# A nanobody against bacterial S-adenosylmethionine decarboxylase proenzyme

The target, S-adenosylmethionine decarboxylase proenzyme: MGSTETYGDHFLVDLHGCDASVIGSVEPTQEALLAAAKRCGSTIIKYFFHQFSPTGVSGVILIAESHFSVHTWPENNFVAVDIYTSGEVMKPDIAIAFLQDAFNAQRVEVFRVTRGQIEAGAVQDDE

The starting nanobody, numbered sequentially along its chain: QVQLQESGGGLVQPGGSLRLSCAASGTTLRSNFVGWYRQAPGKERELVASILVGDLISYAESVEGRFTISRDNVKNTLYLQMNSLKPEDTAMYYCRDFSYNSWGQGTQVTVSS

In silico complex, binder last:
């Protein structure tokens, strides 16, 4: 199957059974997200991470191709990550694998959403 | 419970080929994030090839062009076709189902004359 021209893919990543002590604190969460972004081949422009009280983190990383974002629910051992790539150079599987290990996630679900479709007779496949 | 069983490893000469298989039970690999890792003596495990949902395939630079990952959804089996093998490909190879954080026991690949 050939690829359809798009403005990129959004990977919605749900990580379950995560280590609450890691995902509850901004420093290790930020470190993990930045490392994941670097490992998958993205170029980081800016980032911001916020520590919630009493626990929990939200963060965004602006990359040359688009972004990463994260929100954690330590009380439910859960992390939601988006990875938006326009990109041919980024390897989102590398980032997801890294985050799974960093957060010690026991289960990962990944959803792929294609952004923008160029309508010139192209057929969209679910493959 | 997810169980993964690798097979197909062995001794092969440089330039040779092997096909690794990873049979899965307790899960359906069709939509899972899955991949192959390897671990050479004294080295950390490294991700060699993976299939992300939507059939996005990725390879480590060291194997790109020589290895091919594939999945047979009828047999519920993940494969790694390894061509043009080199001594540095010698390692224990592991199948991983990231979706359930499950690992196989490994199959040894040894590339030597």
């Amino acid at each position: 199957m050939g690829s359809t021209e798009t403005y990129g893919d959004h990977f919605l990543v749900d990580l379950h059974g995560c280590d609450a002590s890691v995902i509850g604190s901004v420093e290790p969460t930020q470190e993990a997200l930045l490392a994941a972004a670097k490992r998958c081949g993205s170029t980081i422009i800016k980032y911001f991470f916020h520590q919630f009280s009493p626990t929990g983190v939200s963060g965004v990383i602006l990359i040359a191709e688009s972004h990463f974002s994260v929100h954690t629910w330590p009380e439910n051992n859960f992390v939601a990550v988006d990875i938006y790539t326009s990109g041919e150079v980024m390897k989102p599987d590398i980032a997801i694998a890294f985050l799974q290990d960093a957060f010690n996630a026991q289960r990962v679900e990944v959803f792929r959403v294609t952004r923008g479709q160029i309508e010139a007779g192209a057929v969209q496949d679910d493959e | 419970q997810v169980q993964l069983q690798e097979s197909g490893g062995g001794l092969v000469q440089p330039g040779g080929s092997l096909r690794l298989s990873c049979a899965a039970s307790g899960t359906t690999l069709r939509s899972n994030f899955v991949g192959w890792y390897r671990q050479a003596p004294g080295k950390e495990r490294e991700l060699v090839a993976s299939i992300l949902v939507g059939d996005l395939i990725s390879y480590a630079e060291s194997v790109e062009g020589r290895f091919t990952i594939s999945r047979d959804n009828v047999k519920n089996t993940l494969y790694l076709q390894m061509n043009s093998l080199k001594p540095e490909d010698t390692a224990m190879y592991y199948c991983r189902d990231f979706s359930y954080n499950s690992w196989g026991q490994g199959t040894q690949v040894t590339v030597s004359s």

Every structure and outcome here was computed, and none was measured in a lab.

## F33P/R96F

Mutant F33P/R96F was predicted to be a severely compromised binder relative to our first reference, the starting design. In CDR1, F33 had rested against the target's helical D93, I96 and A97, while R96 in CDR3 had formed a salt bridge with target D101. The mutant could not be placed reliably, and we could not divide the blame between the changes.

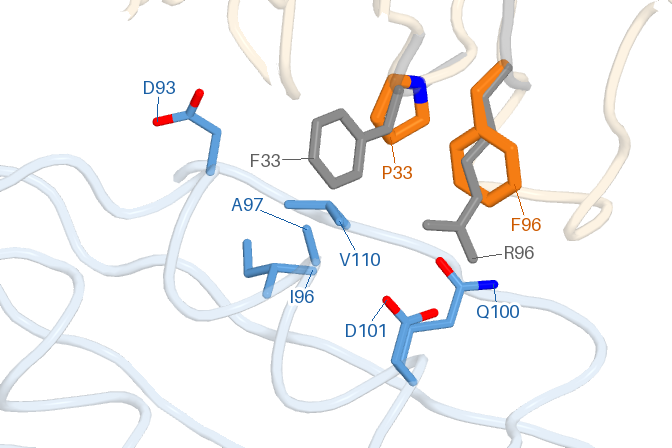
F33P/R96F is overlaid on the earlier pose near target D93, I96, A97 and D101, with old side chains gray, new ones orange and target residues blue. In every panel, a dashed line is a polar contact in that particular model; the discussion ignores those that don't recur across predictions.

## N101L

N101L deserved a look because it impaired predicted binding. This CDR3 asparagine had hydrogen-bonded to the backbone of target A105. Leucine lay against target N104, A105 and Q106 and made a backbone bond to Q106, but binder S99 lost its backbone bond to target V108. That strand pairing may have mattered more than the added packing.

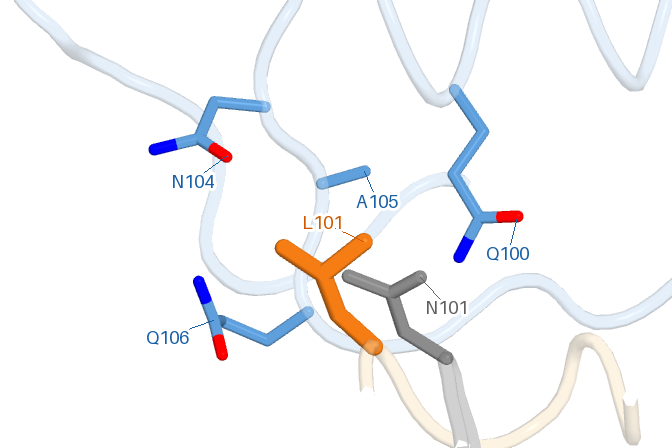
N101L is shown with target Q100, N104, A105 and Q106.

## L29F

With L29F, the modelled grip was about the same. Neither residue at this CDR1 position kept in contact with the target, so the larger side chain apparently had little to offer.

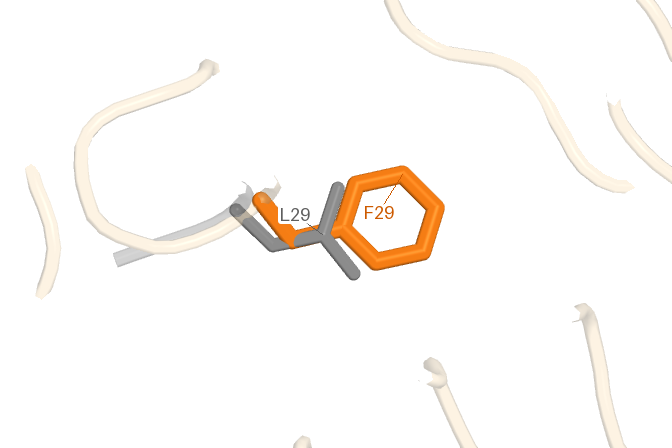
L29F is shown with no target residue close enough to draw.

## S50W/S58T

Mutant S50W/S58T came out as a far poorer binder in the prediction. Both CDR2 serines had hydrogen-bonded to target D93, and now no dependable pose emerged. Tryptophan could have crowded that aspartate, though neither change was tested alone.

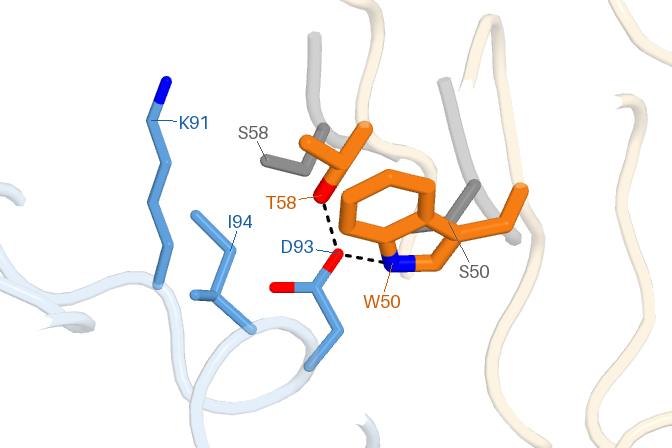
S50W/S58T is shown with target K91, D93 and I94.

## R96H

R96H was of interest because it weakened computed binding. Histidine hydrogen-bonded to target Q100, but the salt bridge to D101 was gone. Shorter and mostly uncharged, it was probably a poor stand-in for arginine.

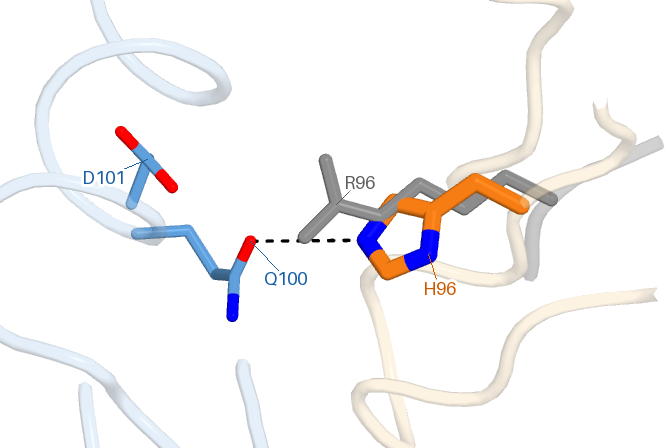
R96H is shown with target Q100 and D101.

## S99I

With S99I, the nanobody was predicted to grip less well. Like serine, isoleucine in this CDR3 position bonded backbone to backbone with target V108, so the contacts did not explain the decline.

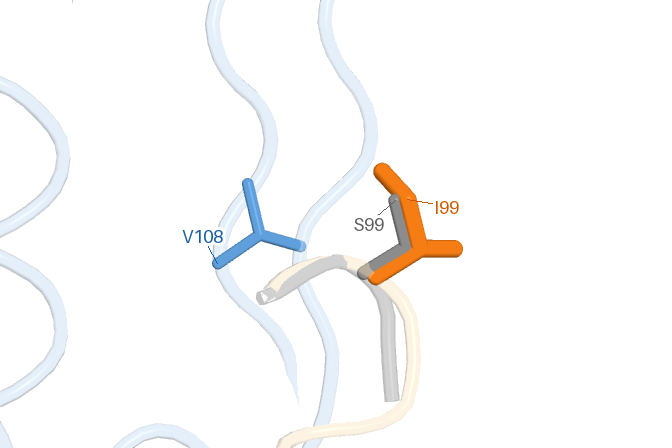
S99I is shown with target V108.

## D55Y

Mutant D55Y behaved as a weaker binder in the model. The CDR2 aspartate had no lasting target contact, and tyrosine only grazed target R112. That glancing touch left the cause unclear.

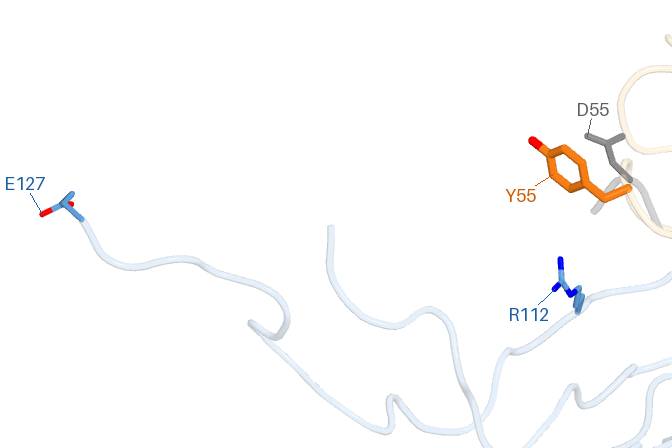
D55Y is shown with target R112 and E127.

## D55N

D55N was worth noting because it hardly moved predicted binding. Asparagine also stayed clear of the target. Elsewhere, binder V53 met target R112 and binder N101 met Q100, while S58 lost its bond to target D93. Since removing the charge was tolerated, tyrosine's problem may have been its bulk. We kept the reference.

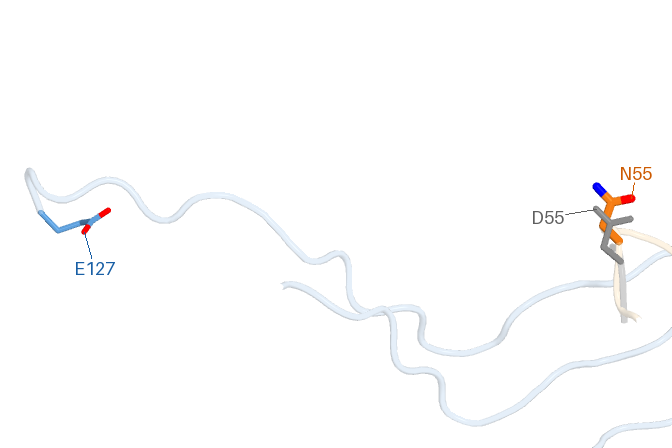
D55N is shown with target E127.

## S31N/F98N

With S31N/F98N, the predicted grip improved, and this mutant became the reference. Position 31 in CDR1 had no steady contact before or after. In CDR3, F98 had leaned on target A97; asparagine gave that up, kept the backbone bond to target Q100 and added a side-chain bond to it.

Binder E64 also gained a salt bridge with target K91, and binder N101 switched its hydrogen bond from target A105 to Q106. An amide facing glutamine made chemical sense, but we could not credit either change alone.

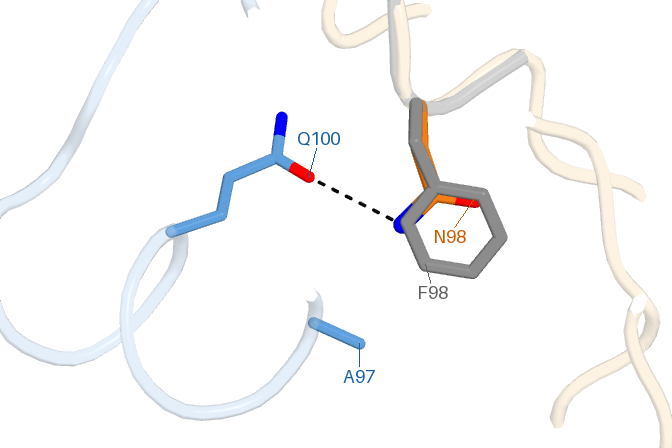
F98N is shown with target A97 and Q100.

## R96Y

Mutant R96Y was modelled as a much worse binder than the new reference. Tyrosine could not supply arginine's salt bridge to target D101, and no trustworthy pose remained. Together with histidine, this suggested a need for a long, positive side chain.

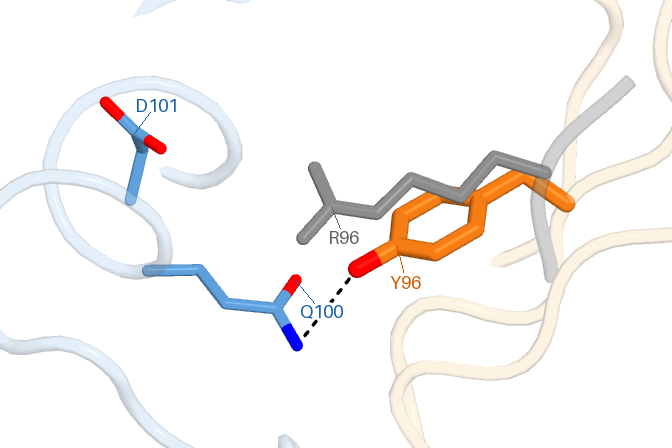
R96Y is shown with target Q100 and D101.

## Y100R

Y100R merited a look because it left expected binding about level. The CDR3 tyrosine had lain against target R107, whereas arginine only brushed Q106 and R107. The ring's packing seemed dispensable, but with no clear gain, the reference stood.

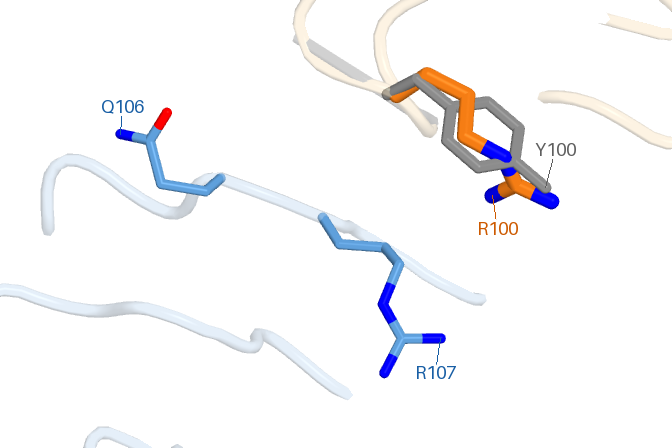
Y100R is shown with target Q106 and R107.

## G54D

With G54D, the nanobody gripped better in the prediction, and we carried the change forward. Glycine in CDR2 had scarcely reached R112, on a target strand. Aspartate packed against it and formed a salt bridge. That charge pairing likely outweighed the loss of binder L56's contact with target P92.

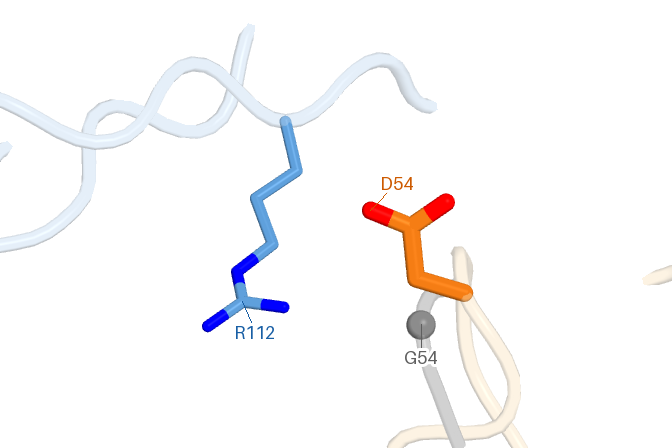
G54D is shown with target R112.

## S99F

Mutant S99F was predicted to be a poorer binder than the reference, which now included D54. Phenylalanine kept the backbone bond to target V108 and added packing on R107 and E109, while binder N101's hydrogen bond moved from target Q106 back to A105. As with isoleucine, a larger hydrophobic side chain seemed ill suited to this strand edge.

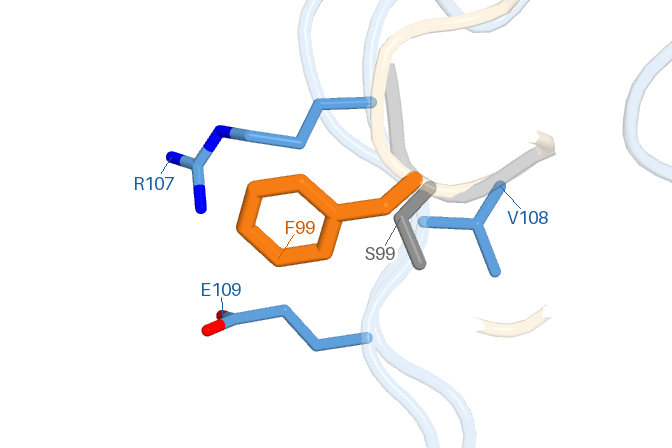
S99F is shown with target R107, V108 and E109.

## L52V/R96Y

L52V/R96Y drew attention because it sharply impaired computed binding. In CDR2, L52 had nestled against target F11, D93, I96 and V110, and R96 had paired with D101. The mutant had no credible pose. R96Y had already done that alone, so we learned little about valine.

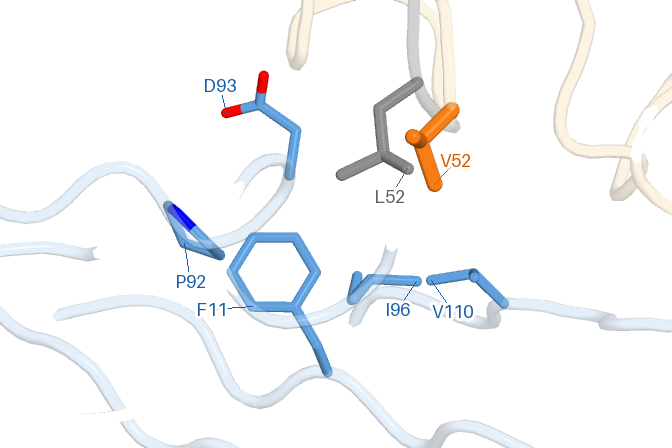
L52V is shown with target F11, P92, D93, I96 and V110.

## S99P

With S99P, the modelled grip was far worse. A backbone bond to target V108 survived, and binder N101 lost its bond to Q106, hardly enough to explain so large a drop. Proline's rigid ring may have strained CDR3. All three substitutions were consistent with a preference for small, polar serine.

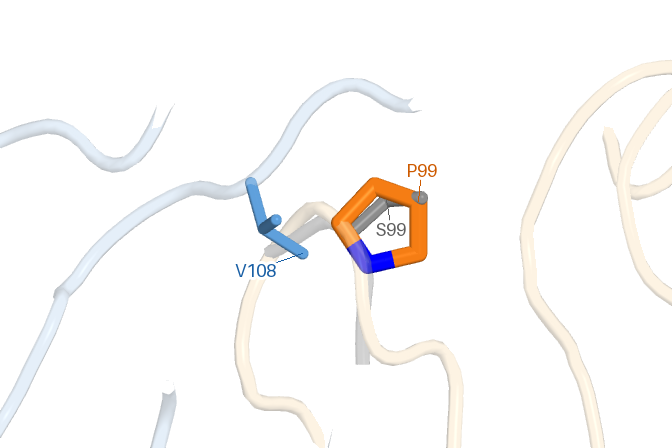
S99P is shown with target V108.

## L52Y

Mutant L52Y emerged as an improved binder in the prediction and became the reference. Tyrosine kept leucine's packing on target F11, D93 and V110, gave up I96, and added a hydrogen bond to the backbone of D93. Binder F33 lost contact with target A97, and binder N101 lost its bond to Q106. A ring with a polar tip plausibly suited a hydrophobic patch bordered by exposed backbone.

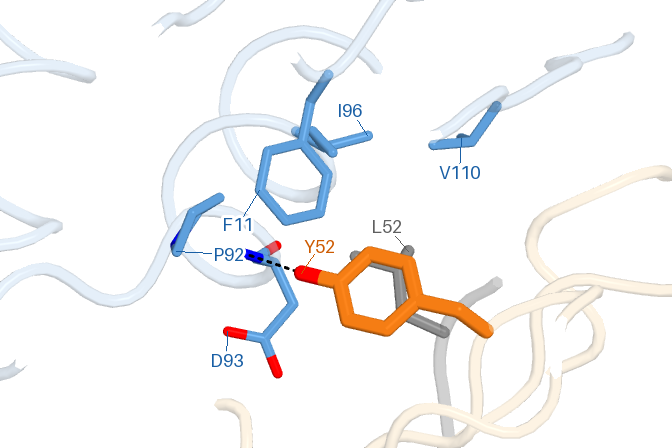
L52Y is shown with target F11, P92, D93, I96 and V110.

## S31N/L52Y/G54D/F98N together

That reference was the best design overall, predicted to bind far better than the start, with a confidently modelled interface.

Its sequence: QVQLQESGGGLVQPGGSLRLSCAASGTTLRNNFVGWYRQAPGKERELVASIYVDDLISYAESVEGRFTISRDNVKNTLYLQMNSLKPEDTAMYYCRDNSYNSWGQGTQVTVSS

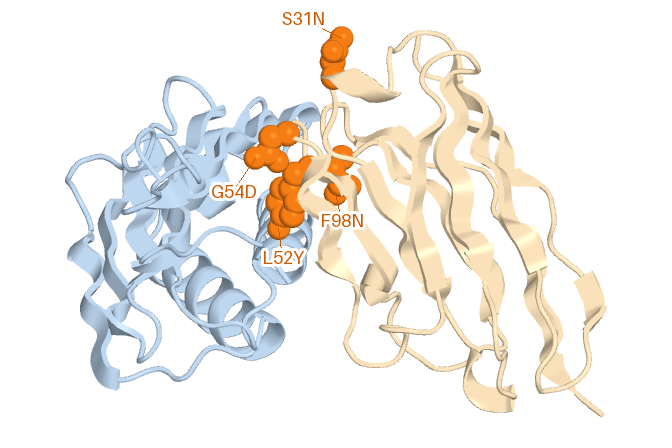
The final complex is shown with the target pale blue, the binder pale orange and the changed side chains as orange spheres.

## What this target wanted from a binder

The predictions favored opposite charges at the target's exposed side chains: binder R96 against D101 and D54 against R112. In the final model, framework E64 and E44 also paired with target K91 and R39, though neither was varied.

Around target F11, D93, I96 and V110, the favored design used aromatic residues, F33 and Y52, with the small hydroxyls of S50 and S58 bonding to D93. In CDR3, it had serine at 99 for backbone pairing with target V108, and asparagine at 101 beside A105 and Q106. Asparagine at 98 suited target Q100, although it was only tested alongside S31N. Binder positions 29 and 100 each tolerated a substitution.

The predictions argued against replacing R96 with a ring, putting hydrophobic bulk or proline at 99, and using leucine at 101 or tyrosine at 55. The S50W/S58T pair was also strongly disfavored. Extra packing alone did not deliver better predicted binding here; each improved mutant had added a hydrogen bond or a salt bridge.